The target, an AP2/ERF domain-containing protein from Enterobacterales, presents a largely helical site where nonpolar side chains lie among lysines and glutamates. A binder has to cover the greasy patches without stripping water from nearby charges and leaving them unpaired.

Target sequence: MTKDRSKRIPLPPQKLLLETFRYDADTGLVWWRQPKGSRKLDKSCGTVGGSGYLMVRVDGRLYTLHRIIWKMITGNEPMHLDHINGCRIDNRITNIREVTRSQNNQSIGLTRANKSGYVGVRYSTKDRSWTSYIKSGSKRIHIGNFKEKKLAVESYNKKAIELHGEFAMRKVQHNIFMLAKEFGSENDGN

Starting minibinder, 66 residues: DDESGYMKELKAMPPKEQKRVSQIAVRMQIKLLSDPLKVTTDPDKIRNDGIILRASKHFEEMLDAQ

A model of the two together, with the target as the first chain:
């Protein structure tokens, strides 16, 4: 049984949420409706938690903002919520879906990134270089060959966004976080 | 629930390192989105990628304020 400590606390009642917050579906941003304590009505709600989600405190308890939004819109306590494009701060309701644990696991395991650690990038022993490519079904679109792994990853990310826009964001964000982990201590001298 | 492979690894880091990695990542994302948006005429990209760019800038601002 997988423990989900951040989701064991019931969300506030929908009525309270609708009285407390204003939600803009086009931007995904949430605003306080009324002054109370240190609330700032002219700034959108949320601070980034350690998990990368926007968080908000309501009556002394800390909640993820996308779960607040889900209950505001649907009235229901959410199960697992997924950000369709992989961008955890993009809280437009059209970017939030309810998934089972199995669907969530399948979404994160869809790529051949395992050997290099990066989606769409592999080392070519024939060419002695890093190859970047985009897989589309059974087809593979070649992007380029690069002496440096970082450049191959950056080229994939640029091409993926060019071709697929927001629908590339899950794979692009994976690569961005892996780049930040692997190369982040070097401070970008590019 | 949104615990992809990289997010599981990020959650395992100390909080200071989580913030640092997230700041670097969001700045890369902002650059990736903003350069094409400056030249595109595709209305779907302007709307959809533009929304992600605005959210990314908001996220960066919130991270930097911590």

All structures and binding outcomes here come from a predictive model, not from measurement. Each round mutates the parent sequence, meaning the best design so far. Residues belong to the binder unless marked as the target's.

## Round 1: L32, L33 and K45

Together, L32→E, L33→V and K45→H are strongly disfavored by the calculation. In the parent, both helix 2 leucines rest on target I161, with L32 also reaching target N157, K158 and I176. K45, in helix 3, hydrogen-bonds to the backbone of target I161 and E162. The variant cannot be placed reliably. Burying a glutamate is a plausible cost, but the mutations are not separated.

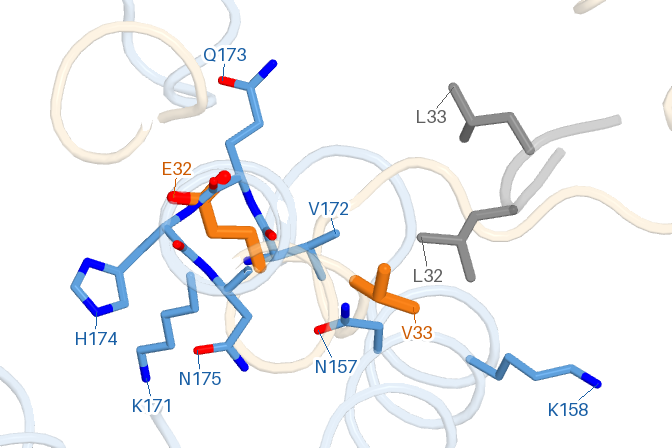
L32→E and L33→V laid onto the parent's pose near target N157, K158 and Q173, with old side chains gray, new ones orange and target residues blue. Each close-up shows one of several predicted models, with close polar atoms joined by dashes; the description keeps to bonds found in a majority of the models.

## Round 2: E3

The calculation strongly favors E3→D. This loop glutamate only grazes target R88, and the shorter aspartate has no lasting partner, so the contacts do not explain the gain. D3 enters the parent sequence.

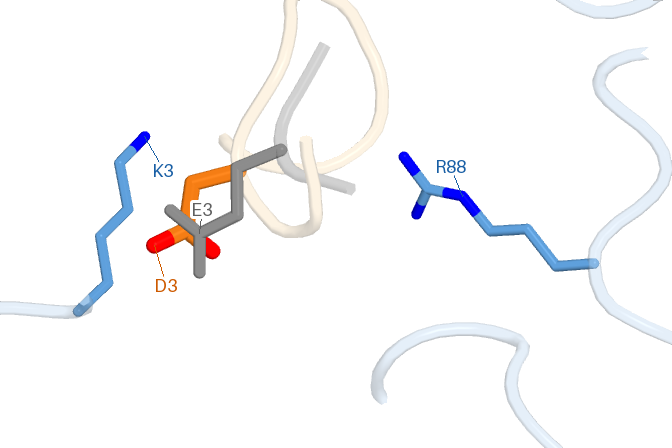
E3→D with target K3 and R88.

## Round 3: Y6

Y6→W is disfavored. Either ring on helix 1 lies against target Q173, H174 and F177, but in the variant, binder N48 and D49 lose their hold on target G165 and E166. The larger indole may fit locally at the expense of helix 3.

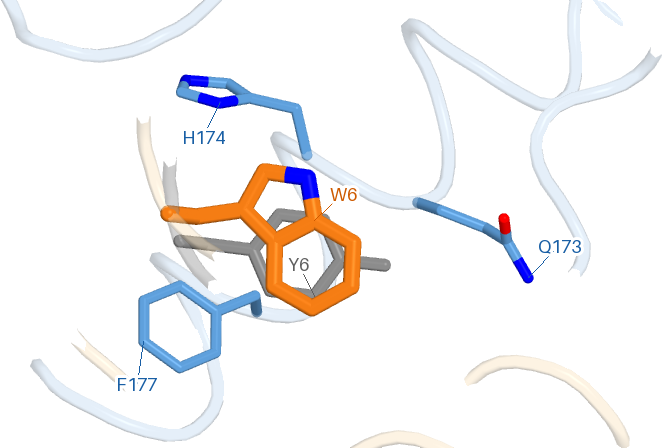
Y6→W with target Q173, H174 and F177.

## Round 4: M28

M28→I, in helix 2, comes out strongly disfavored. Isoleucine keeps methionine's contacts with target I176 and L179 and adds target A180, but the binder shifts. D35 gains a salt bridge to target K158, while D2, Q29 and N48 lose contacts with target R88, M169 and E166, respectively. Branching near the backbone may change how the helix sits.

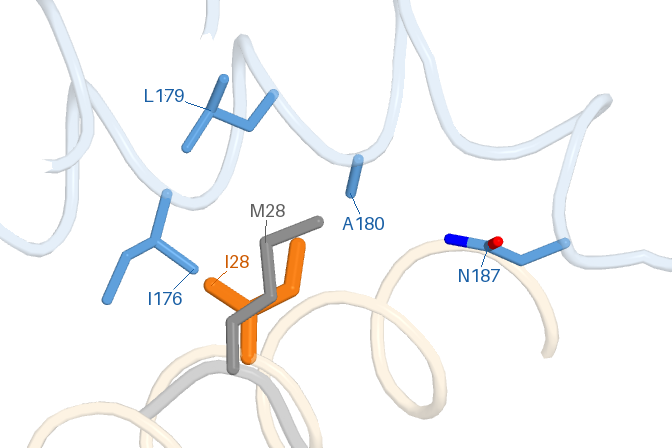
M28→I with target I176, L179 and A180.

## Round 5: I24

The calculation strongly disfavors I24→V. Isoleucine reaches from helix 2 to target A180 and G184, whereas the valine variant has no dependable pose. These small target residues leave a shallow surface that valine, one carbon shorter, may cover too poorly for this parent.

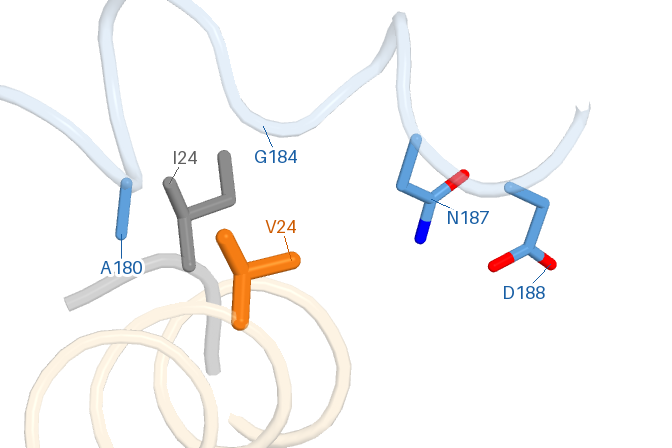
I24→V with target A180 and G184.

## Round 6: M62

M62→L, late in helix 3, is disfavored. Methionine touches target G46 and L54, while leucine keeps only the former, perhaps for lack of reach. K45 and D49 also lose hydrogen bonds to the backbone of target E162 and E166, although D35 pairs with target K158.

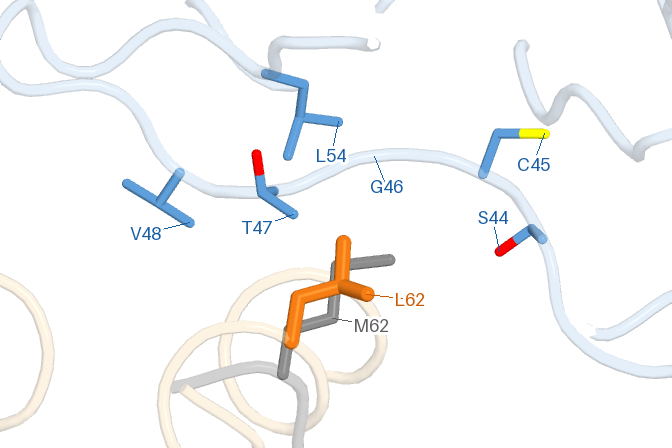
M62→L with target G46 and L54.

## Round 7: R47

R47→K is strongly disfavored by the calculation. Neither side chain at this helix 3 position contacts the target steadily, and the charge is unchanged. K45 and D49 again lose their hydrogen bonds to the target backbone, but nothing local explains why.

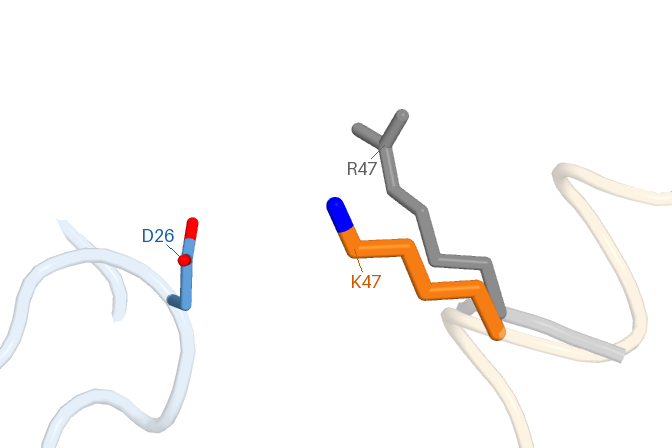
R47→K with target D26.

## Round 8: L10

With L10→F, the design is strongly disfavored. The helix 1 leucine sits against target F177, and the variant finds no reliable placement. A rigid ring may be too bulky here, since binder Y6 and V21 already gather around the same target residue.

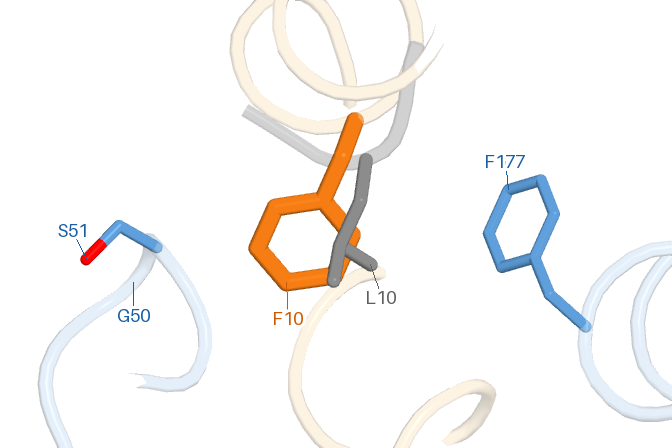
L10→F laid onto the parent's pose, with target G50, S51 and F177.

## Round 9: M28

The calculation strongly disfavors M28→V. Methionine spans target I176 and L179; with valine, the pose becomes uncertain. Taken with round 4, this suggests that the present parent prefers a long, flexible chain to a β-branched one.

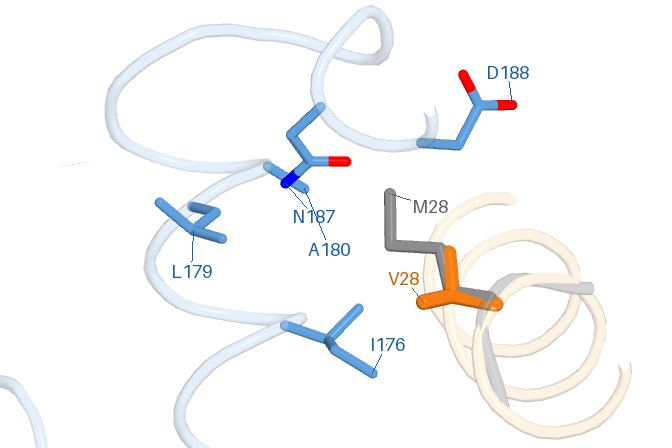
M28→V with target I176, L179 and A180.

## Round 10: K11

K11→H, in helix 1, is strongly disfavored. Lysine leans on target S51, while histidine only brushes target G52 and R88. D49 lets go of target G165 and E166 as the bridge from D35 to target K158 reappears. Lysine's length or charge may matter.

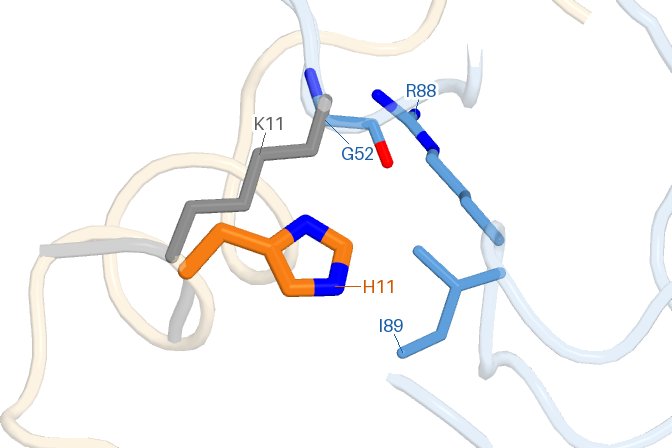
K11→H with the old binder laid onto the new pose, near target G52, R88 and I89.

## Round 11: A55

The calculation disfavors A55→S. Both residues touch target I89 from helix 3, but D49 again releases target G165 and E166 while D35 pairs with target K158. Serine is more polar and a poorer helix former, and either property could contribute.

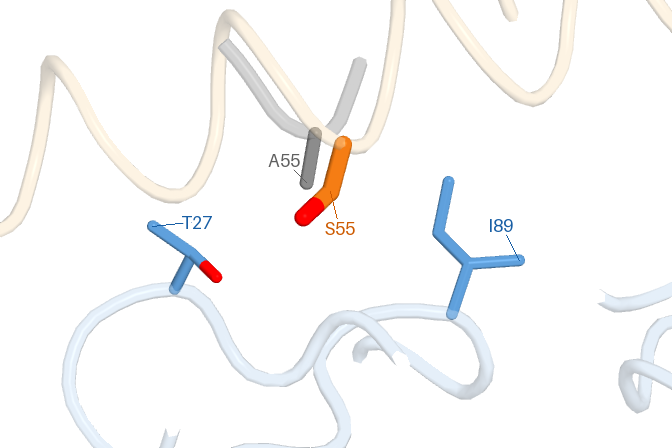
A55→S with target T27 and I89.

## Round 12: K45

K45→Y proves strongly disfavored. The lysine donates a hydrogen bond to the backbone of target E162, near a helix end where exposed carbonyls suit a positive charge. Tyrosine, bulky and neutral, probably cannot imitate this, and no trustworthy pose emerges.

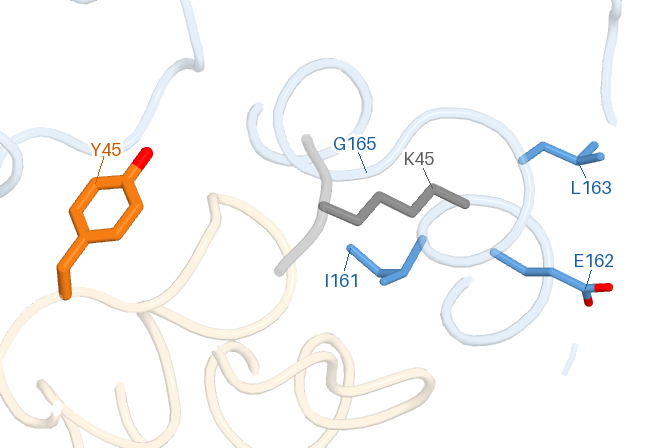
K45→Y laid onto the parent's pose, with target I161, E162, L163 and G165.

## Round 13: K45

K45→A is also strongly disfavored. Alanine cannot make the side-chain bond to target E162, and the binder's placement is again uncertain. Because large and small replacements both fail, losing the long, charged chain is a likelier cause than crowding.

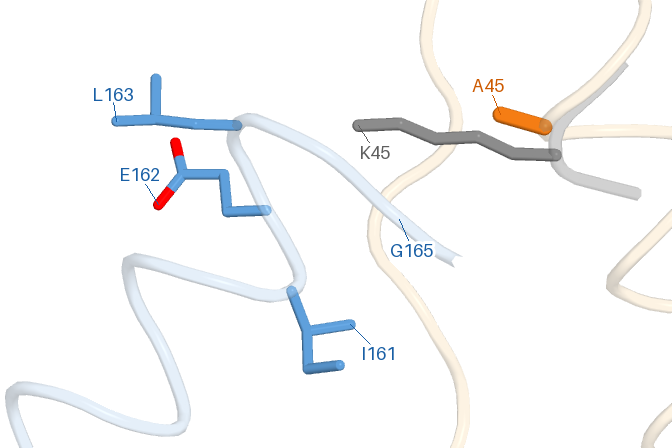
K45→A laid onto the parent's pose, with target I161, E162, L163 and G165.

## Round 14: D49

The calculation favors D49→L. On helix 3, aspartate touches target G165 and hydrogen-bonds to the backbone of target E166. Leucine gives up that bond but covers target I161, G165 and E166, while K45 gains contact with target G165 and a bond to the backbone of target L163. Nonpolar packing may serve better than an easily lost bond from a charge that is costly to bury. L49 joins the parent sequence.

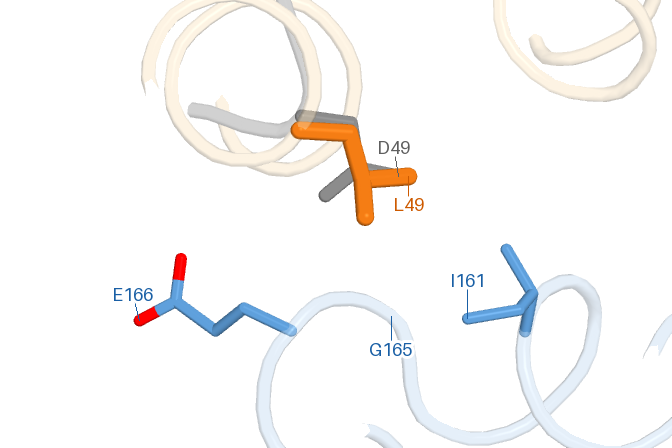
D49→L with target I161, G165 and E166.

## Round 15: D1, Y6 and Q29

The combination D1→Q, Y6→I and Q29→L is strongly disfavored. The terminal residue loses its hydrogen bond to target Y53. I6 retains target H174 and F177, and L29 in helix 2 retains target M169 and I176, but both leave target Q173, the hydrogen-bond partner of Q29. The pose shifts. Abandoning target Q173 may contribute, though no mutation is tested alone.

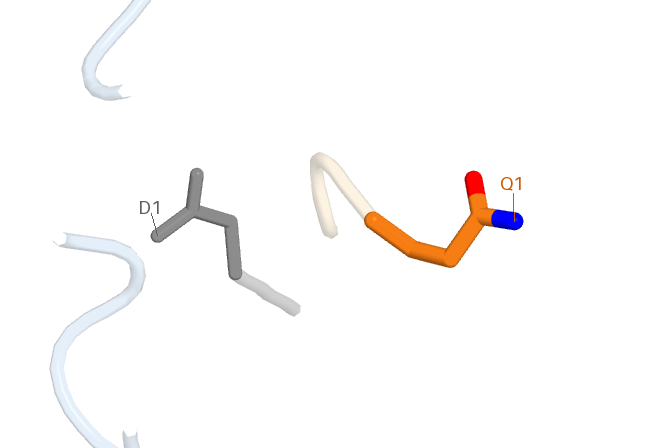
D1→Q with the old binder laid onto the new pose and no target residue near enough to draw.

## Round 16: I24

On the current parent, I24→V is neither favored nor disfavored. Valine meets target A180 and G184 just as isoleucine does. Only D49→L separates this from round 5, so better anchoring there may make the shorter chain tolerable. The parent keeps I24.

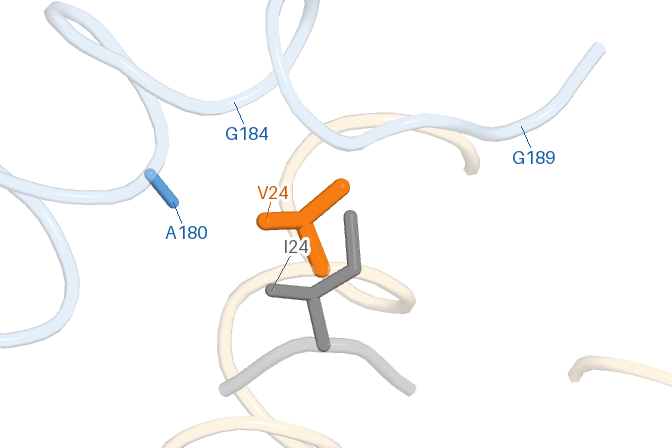
I24→V with target A180, G184 and G189.

## Round 17: S4

The calculation is essentially indifferent to S4→Q. Both loop residues touch target I108, and the longer amide finds no additional partner. S4 stays.

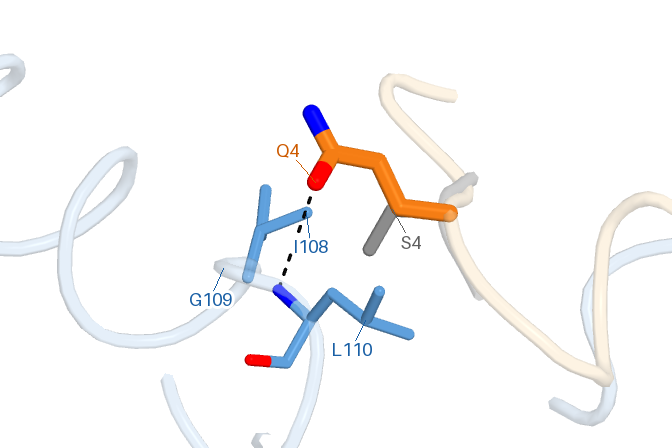
S4→Q with target I108, G109 and L110.

## Round 18: M28, P36 and N48

As a set, M28→I, P36→F and N48→R are favored. I28 keeps target I176 but loses target L179. In helix 2, F36 extends proline's contact with target I161 to target E162. In helix 3, R48 replaces asparagine's hydrogen bonds to target R92 and E166 with a salt bridge to the latter. Meanwhile K45 loses its bonds to the target backbone, and L49 leaves target I161.

The added ring and charge pair may outweigh these losses, but credit cannot be assigned, and I28, strongly disfavored alone earlier, may merely be tolerated. All three are carried forward.

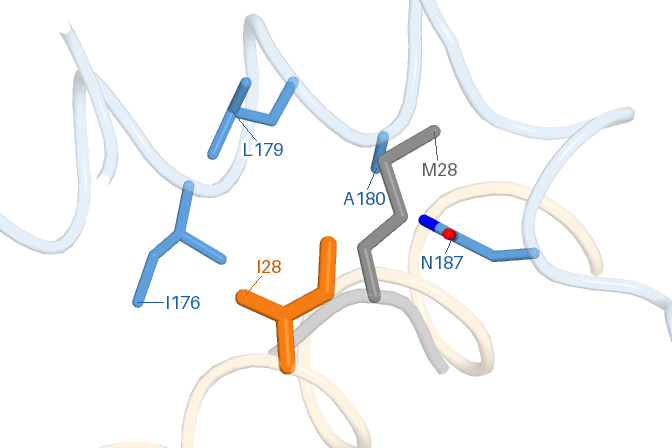
M28→I with target I176, L179 and A180.

## The resulting design

The best design carries E3→D, M28→I, P36→F, N48→R and D49→L. The calculation strongly favors it over the start and predicts its interface with confidence.

Final sequence: DDDSGYMKELKAMPPKEQKRVSQIAVRIQIKLLSDFLKVTTDPDKIRRLGIILRASKHFEEMLDAQ

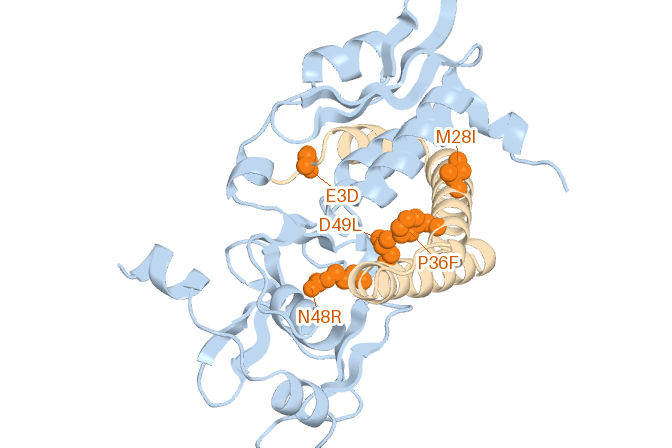
The final complex, with the target pale blue, the binder pale orange and side chains that differ from the start as orange spheres.

## What this target wants

The predictions favor nonpolar coverage with polar partners alongside. Binder Y6, L10, M13 and V21 surround target F177, while I24, I28, L32 and F36 run from target G184 past target I176 to target I161. Leucine is preferred to aspartate at position 49, beside I52 at target E166. Among the polar contacts, E9 pairs with target K181, R48 pairs with target E166, and Q29 hydrogen-bonds to target Q173.

The predictions argue against larger rings at binder positions 6 and 10 and, less certainly, a charge at 32. They favor keeping K11, K45, A55 and M62, along with D3 and R47, whose value the contacts do not explain. Valine at 24 and isoleucine at 28 fare differently on different parents, so such changes are best judged in the sequence that will carry them.